Antibody replacements at the helical surface of a hemerythrin-like protein

An arginine projects from a helix of the target, a hemerythrin-like domain-containing protein from Pseudomonadota, and meets both chains of the starting antibody Fv. Its charged tip can pair with acids, while its long stem offers a surface for aromatic rings. Nothing here is measured in an assay; structures and binding effects alike are model predictions.

Target sequence: MNIDKFKQQHVDILGNIATLRKLTQAGVAQNAPDIARLVVAMSSTIKLHLAVEDKVLYPALQNGQNVAMARMGKQFQEEMSVIAHTYEGFAQRWNTAHSLQHHEDDFRADANIVLRTLHERMQRENRDFYPRIEAL

Starting antibody: VH: QVQLQESGPGLVKPSQTLSLTCSFSGFSLKTRLYEDGWIRQPSGKGLEWLAYILLGVNTRYNPSLKSRLTISKDTSKNQVSLKITSVTAADTAVYFCARFGARPREYWGQGTLVTVSS VL: DIQMTQSTSSLSASVGDRVTITCRASQRDDDYLAWYQQKPGKAVKLLIYYVKSLASGVPSRFSGSGSGTDYTLTISSLQQEDFATYFCQQEDWTGTTFGQGTKLEIK

Predicted complex (target, then binder):
């Protein structure tokens, strides 16, 4: 199965994560409009990426003849559901410049956890999940 | 009231696997994002982060120890566990579990001493 | 990896003194820096997060400052209960590191 689109989406999301970290270090209040716009843009990209993975990639492993790969596909799908829900709450909380300007430290706490989680998950998919999907 | 309690063997022989469990009670999910982790402190020395797990799904390990560590979470028991394989005297320490991300509050256990001795 | 260095391992001070404890990062840090207090036989306690924000229930005599590579914890008027060991801590993509600690002792 060709998954080049999913890999490119990872590159795009990881690039946005890096940009968001740079804006945060340069100053949350001073960059609040740019941060809010990027958080919202990333939400759309992540939602689309996960929706297609959820409907196409995870079922491909779950419906196969290999029980261990089916179990892995189900586990990845369940874990991604938690990550997606977490990002949605993060994006709803931080989608305006006003909230960022008034709650800079809370944003730094949330962003550190959320962005690390996304980054680690995408690297794990690139390393462990996508090679198995490509072999189908 | 939120409480964290470590449970461990006290004494482990070299080359064996050290298993630790952290039990969480009184936790409310109306709080912010959190991660659970393990930290250790050898006698008279500083704190060394070992592993953390976010919401039971994403794990991260201290790179210098990664090959020997496994963190896991059992959500039905509200427990987080750590295993360290092939222990030596260098693994003798007080082991703490902690829950981070509920700023301005964090929660730490009291610590459990583990001694590696033949 | 960013290494955190607390150049002073031990300080002696009297009740009422102003005390400053320093922490240095080996590279520029994202200011995800915290300060912790530890007393013998007690749980580790968060004092300061994100360089200067007070944790819940921490007295206002504690303050934090710094950026980039150099950070300080200040106790404006030392109290009897403040004699403890103090650690700095930072987080980044690669993990979490702690300073080796500074023990604050009664003079």
């Amino acid at each position: 199965m060709n998954i080049d689109k999913f890999k490119q989406q990872h590159v795009d999301i990881l690039g946005n994560i890096a940009t968001l970290r740079k804006l945060t270090q340069a100053g949350v209040a001073q960059n609040a409009p740019d941060i809010a716009r990027l958080v919202v843009a990333m939400s759309s990209t992540i939602k689309l990426h996960l929706a297609v993975e959820d409907k196409v990639l995870y079922p491909a492993l779950q419906n196969g003849q290999n029980v261990a790969m089916a179990r892995m596909g189900k586990q990845f799908q369940e874990e991604m559901s938690v990550i997606a829900h977490t990002y949605e709450g993060f994006a709803q909380r931080w989608n305006t410049a006003h909230s960022l300007q008034h709650h800079e430290d809370d944003f730094r706490a949330d962003a550190n956890i959320v962005l690390r989680t996304l980054h680690e998950r995408m690297q794990r998919e690139n390393r462990d999940f996508y090679p198995r999907i490509e072999a189908l | 009231q939120v409480q964290l309690q470590e449970s461990g063997p006290g004494l482990v022989k070299p080359s064996q696997t050290l298993s630790l469990t952290c039990s969480f009670s009184g936790f409310s999910l109306k709080t912010r994002l959190y991660e659970d982790g393990w930290i250790r402190q050898p006698s008279g020395k500083g704190l060394e982060w070992l592993a953390y797990i976010l919401l039971g799904v994403n794990t991260r390990y201290n790179p210098s120890l990664k090959s020997r560590l496994t963190i896991s979470k059992d959500t039905s028991k509200n427990q987080v566990s750590l295993k360290i394989t092939s222990v030596t005297a260098a693994d003798t320490a007080v082991y703490f579990c902690a829950r981070f991300g509920a700023r301005p509050r964090e929660y730490w256990g009291q610590g459990t001493l583990v001694t590696v001795s033949s | 990896d960013i290494q955190m260095t607390q150049s002073t391992s031990s300080l002696s001070a009297s009740v009422g003194d102003r005390v400053t404890i320093t922490c240095r990062a080996s590279q520029r840090d994202d200011d995800y820096l915290a300060w912790y207090q530890q007393k013998p036989g007690k749980a580790v306690k968060l004092l300061i997060y994100y360089v200067k924000s007070l944790a819940s229930g921490v007295p206002s005599r504690f303050s934090g400052s710094g950026s980039g590579t150099d950070y300080t914890l200040t106790i404006s008027s030392l109290q009897q209960e403040d004699f403890a060991t103090y650690f700095c801590q930072q987080e980044d993509w690669t993990g979490t590191t702690f300073g080796q600690g500074t023990k604050l002792e009664i003079k």

That arginine is R116, with numbering sequential along each chain. Antibody residues are marked heavy or light, and all others belong to the target. Each design modifies the template, the best sequence so far.

What does heavy L33R+Y52L do to the starting antibody?

Prediction: The pair is expected to hurt and is not kept. Heavy L33 rests against T86, D110 and I113, while heavy Y52 lies against R116 and hydrogen-bonds to it. The variant cannot be placed reliably. Added charge beside I113 or loss of the tyrosine could each be responsible.

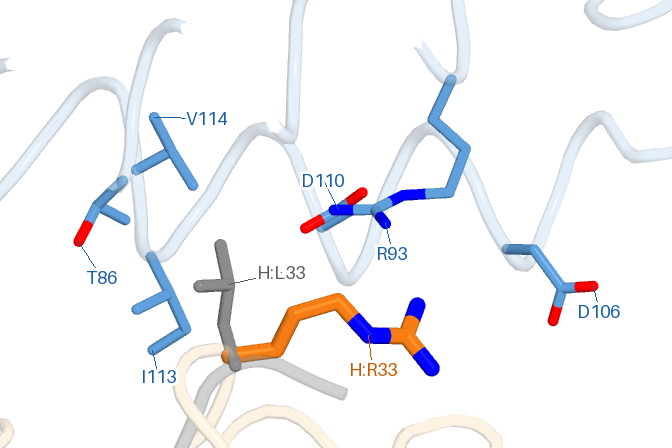
Heavy L33R near T86, D110 and I113, with the old side chain gray, the new one orange and target residues blue. Here and below, any dashes link polar atoms that lie close in one sampled model; only those that persist from model to model count as bonds in the text.

How does heavy G101L affect binding?

Prediction: Predicted binding is reduced, so the template stays. This CDR-H3 glycine has no consistent target contact, and the leucine variant yields no dependable complex, leaving the result unexplained.

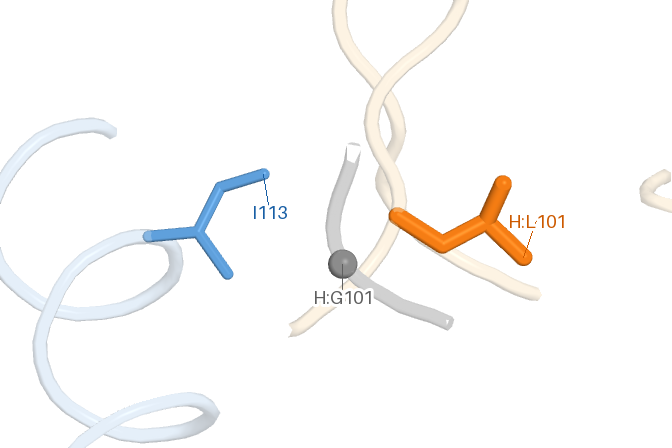
Heavy G101L beside target I113.

What follows from light R28T+Y50R+W93Y?

Prediction: Predicted affinity decreases, and the design is dropped. Light R28 has no regular partner, but light Y50 meets D105, R108 and the A109 backbone, and light W93 spans I17, R21, L115, R116 and H119. The new arrangement is uncertain. An arginine near R108 and a smaller ring at light 93 are both plausible liabilities.

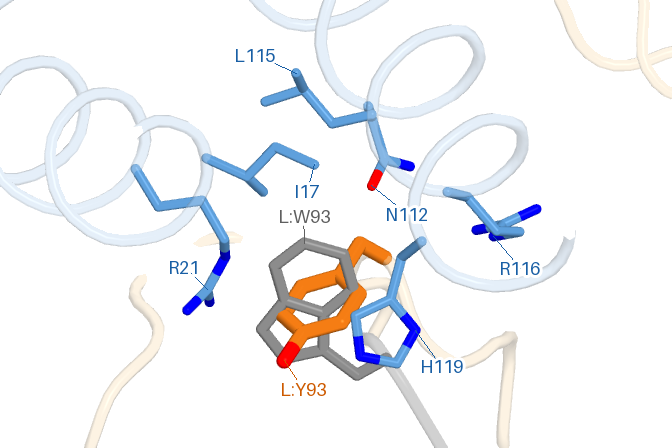
Light W93Y among target I17, R21, L115, R116 and H119.

How does heavy L33I+A102G with light T96Y compare?

Prediction: Predicted binding is improved, and this becomes the template. Light Y96 lies against R116 and hydrogen-bonds to it, where threonine had no lasting contact. Heavy I33 keeps T86 and I113 but loses D110, and heavy G102 now grazes A109, N112 and I113. Some light-chain contacts disappear, including the bond from light Y50 to the A109 backbone. The new tyrosine may outweigh these losses, though no replacement is isolated.

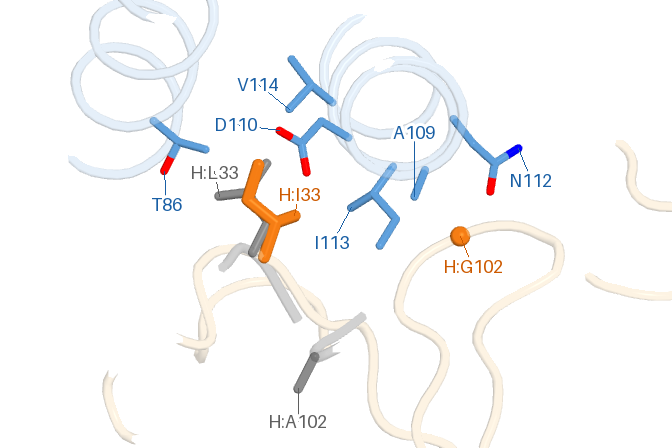
Heavy L33I+A102G with target T86, A109, N112 and I113.

What happens with heavy E35M?

Prediction: It is predicted to strengthen binding and is carried forward. A salt bridge to R116 gives way to faint methionine contacts with I113 and R116, and light Y96 loses its hydrogen bond. Meanwhile, heavy Y52 bonds to E120 and light W93 regains contact with L115. A neutral side chain may suit the neighborhood of I113 because burying an acid can cost more than its salt bridge repays.

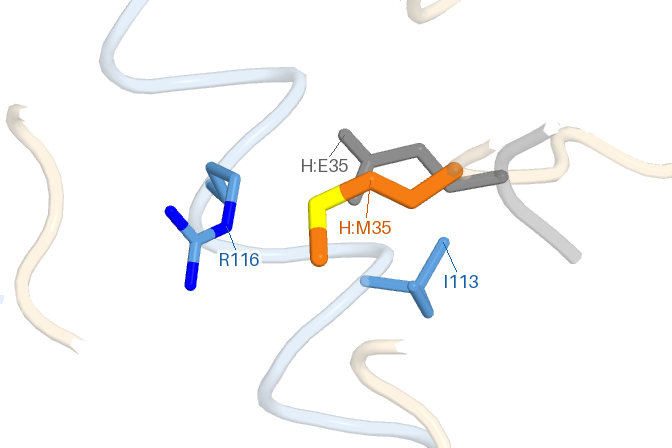
Heavy E35M next to target I113 and R116.

What is the effect of heavy L54V+L55N with light Y32A?

Prediction: Predicted affinity decreases sharply, and the template stands. Heavy L54 sits against R116 and T117, heavy L55 brushes V82 and I83, and light Y32 makes only marginal contacts. No trustworthy placement emerges for the variant. Shortening one CDR-H2 leucine and making its neighbor polar may remove useful nonpolar surface, but the effects cannot be separated.

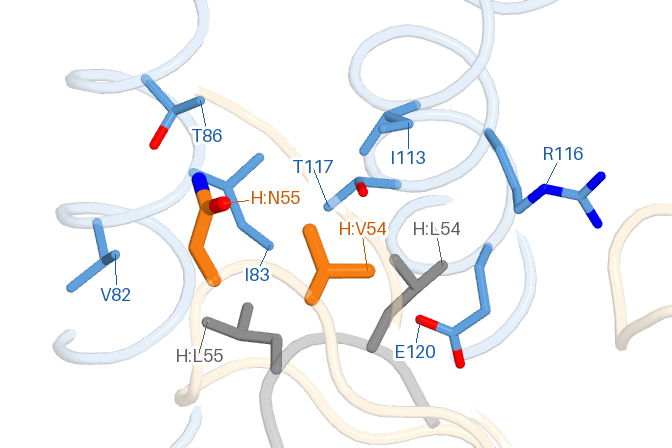
Heavy L54V+L55N facing target V82, I83, R116 and T117.

How does light W93E fare?

Prediction: It is predicted to weaken binding and is set aside. The tryptophan's broad contact with I17, R21, L115, R116 and H119 shrinks to a glancing approach to E120. Heavy V57 also loses E79. Despite the nearby arginines, glutamate forms no salt bridge, suggesting that this spot rewards a large ring more than an opposite charge.

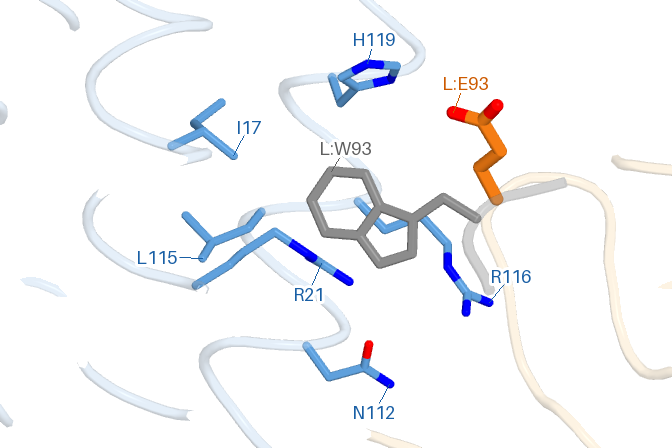
Light W93E with target I17, R21, L115, R116 and H119.

What comes of light D30G+Y32E?

Prediction: Predicted affinity increases greatly, making this the template. Light D30 gives up its salt bridge to R21, and the glycine only skims Q25. Light E32 just reaches N112, as the tyrosine did, while the unchanged light D31 gains a salt bridge to R108. The pair may let CDR-L1 settle differently, with the benefit arriving through a neighbor.

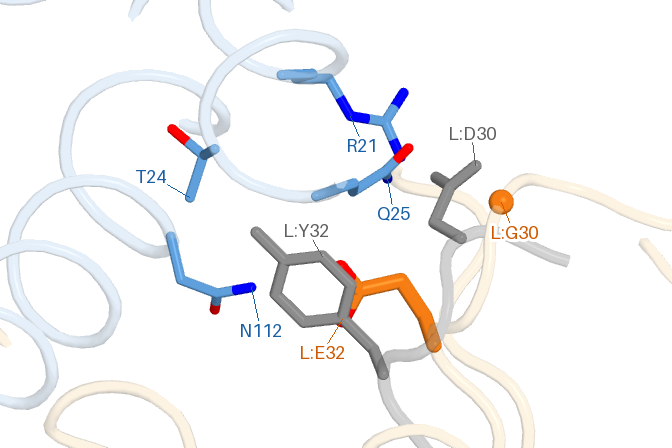
Light D30G+Y32E near target R21, Q25 and N112.

What does heavy N58V change?

Prediction: It is expected to help and joins the template. The asparagine, by now hydrogen-bonded to R124, becomes a valine nestled against T117 and E120. Heavy Y52 loses its bond to E120. Close packing may be worth more here than polar bonds that compete with water.

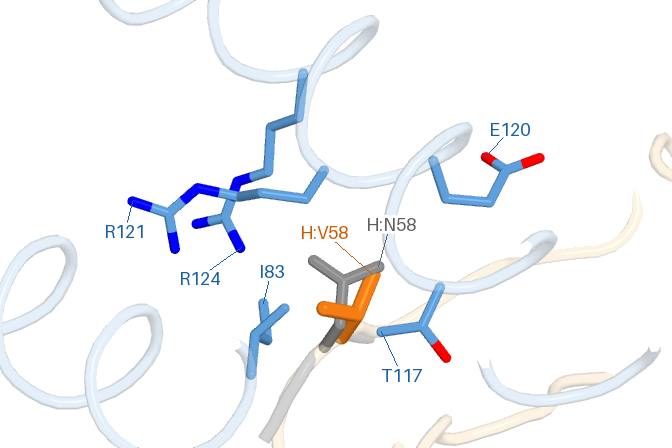
Heavy N58V beside target T117, E120 and R124.

How does heavy I33W with light Y96F perform?

Prediction: Predicted binding is essentially unchanged, and neither replacement is adopted. Heavy W33 keeps the isoleucine's contacts with T86, D110, I113 and V114 and adds G89 and F90. Light 96 grazes R116 with either ring. A wider footprint need not bring a gain, although opposing effects could be cancelling.

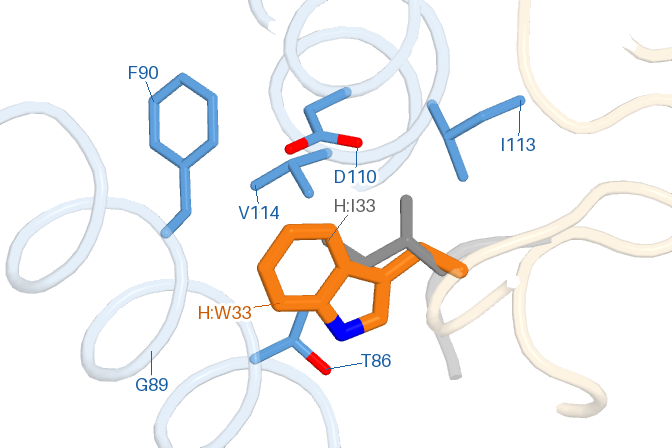
Heavy I33W against target T86, G89, F90, D110, I113 and V114.

Does the charge reversal light D92K matter?

Prediction: Predicted affinity stays about the same, so the aspartate remains. Either side chain has only fleeting contact with R116, probably too little for its charge to count.

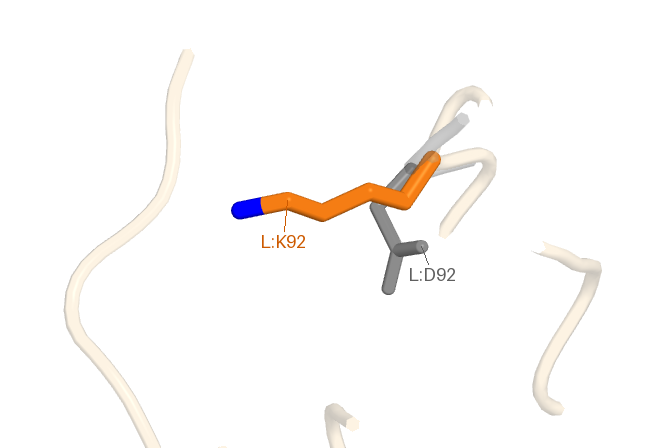
Light D92K, with no target residue close enough to be drawn.

What results from heavy L55Y?

Prediction: It is expected to hurt badly and is discarded. Leucine fits against T86 and T117, whereas tyrosine meets V82 and T86. Other contacts also vanish: heavy I33 with V114, heavy L54 with R116, and heavy V58 with E120. The larger ring seems to unsettle its neighbors.

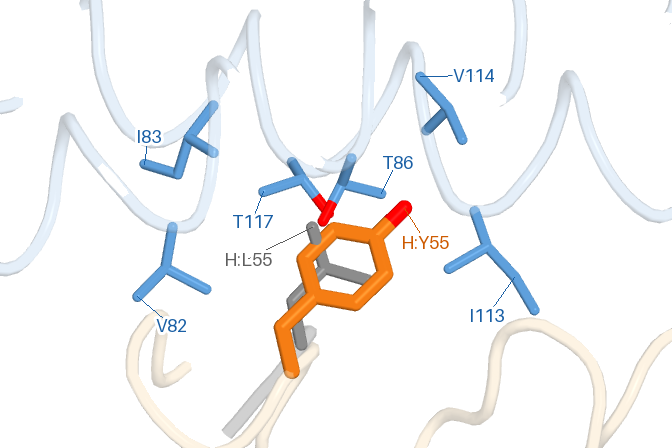
Heavy L55Y among target V82, T86, V114 and T117.

How does binding respond to light Y50D?

Prediction: Predicted binding is reduced, and the tyrosine is retained. Its ring leans on R108, while aspartate finds no stable partner. The salt bridges from light D31 to R108 and heavy R105 to D110 also go, although heavy R105 gains contact with D106. The short acid probably lacks the ring's reach and surface.

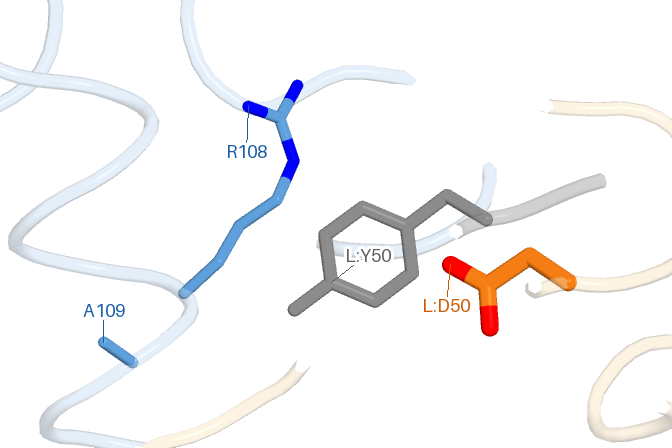
Light Y50D near target R108 and A109.

What does heavy V57F+F100L with light W93T do?

Prediction: The combination is predicted to weaken binding greatly, and the template holds. Heavy F57 meets E79, V82 and I83 just as valine does. Heavy L100 loses a faint contact with I113, and light T93 keeps none of the tryptophan's partners. Heavy I33 and heavy L54 also lose packing, despite a new salt bridge from heavy R32 to D110. Removing the tryptophan probably contributes, given light W93E, but its share is unknown.

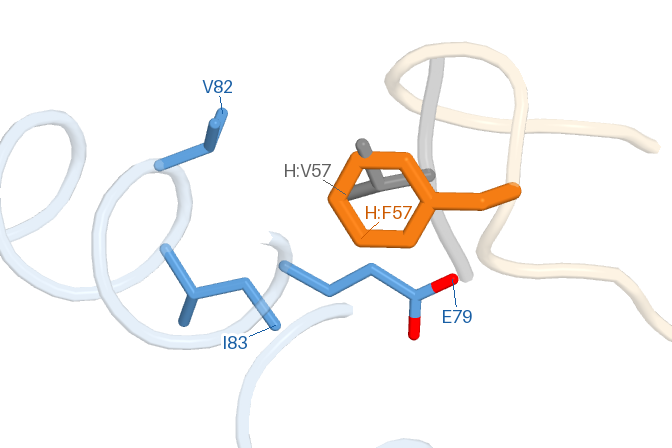
Heavy V57F beside target E79, V82 and I83.

The best design overall carries heavy L33I+E35M+N58V+A102G and light D30G+Y32E+T96Y. Its predicted binding is greatly improved over the start, and its interface is modelled with confidence.

Final antibody: VH: QVQLQESGPGLVKPSQTLSLTCSFSGFSLKTRIYMDGWIRQPSGKGLEWLAYILLGVVTRYNPSLKSRLTISKDTSKNQVSLKITSVTAADTAVYFCARFGGRPREYWGQGTLVTVSS VL: DIQMTQSTSSLSASVGDRVTITCRASQRDGDELAWYQQKPGKAVKLLIYYVKSLASGVPSRFSGSGSGTDYTLTISSLQQEDFATYFCQQEDWTGYTFGQGTKLEIK

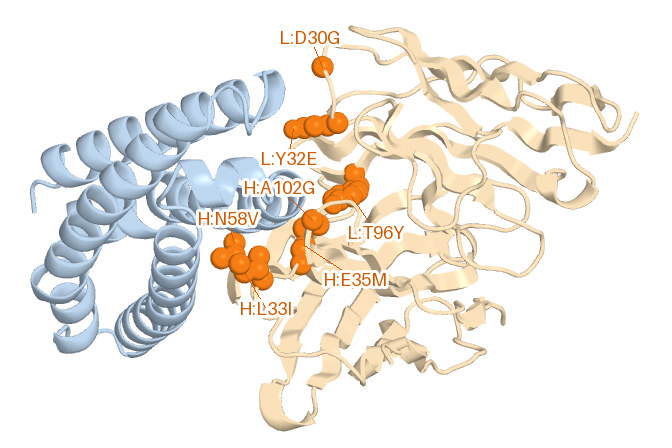
The whole final complex, with the target pale blue, the antibody pale orange and side chains that differ from the start as orange spheres.

For this target, the predictions favor tryptophan at light 93, spanning I17 and R116, and tyrosine at light 50 against R108. They favor aliphatic side chains at heavy 54, 55, 57 and 58, along the helices bearing T86 and T117. Heavy 33 accommodates isoleucine or, in combination, tryptophan, and heavy 35 does better with methionine than glutamate. The favored interface pairs light E91 with R116, heavy R105 with D106 and D110, and light D31, flanked by glycine and glutamate, with R108. The predictions argue against tyrosine at heavy 55, leucine at heavy 101, and trading the rings at light 50 or 93 for acids merely because a target arginine is near.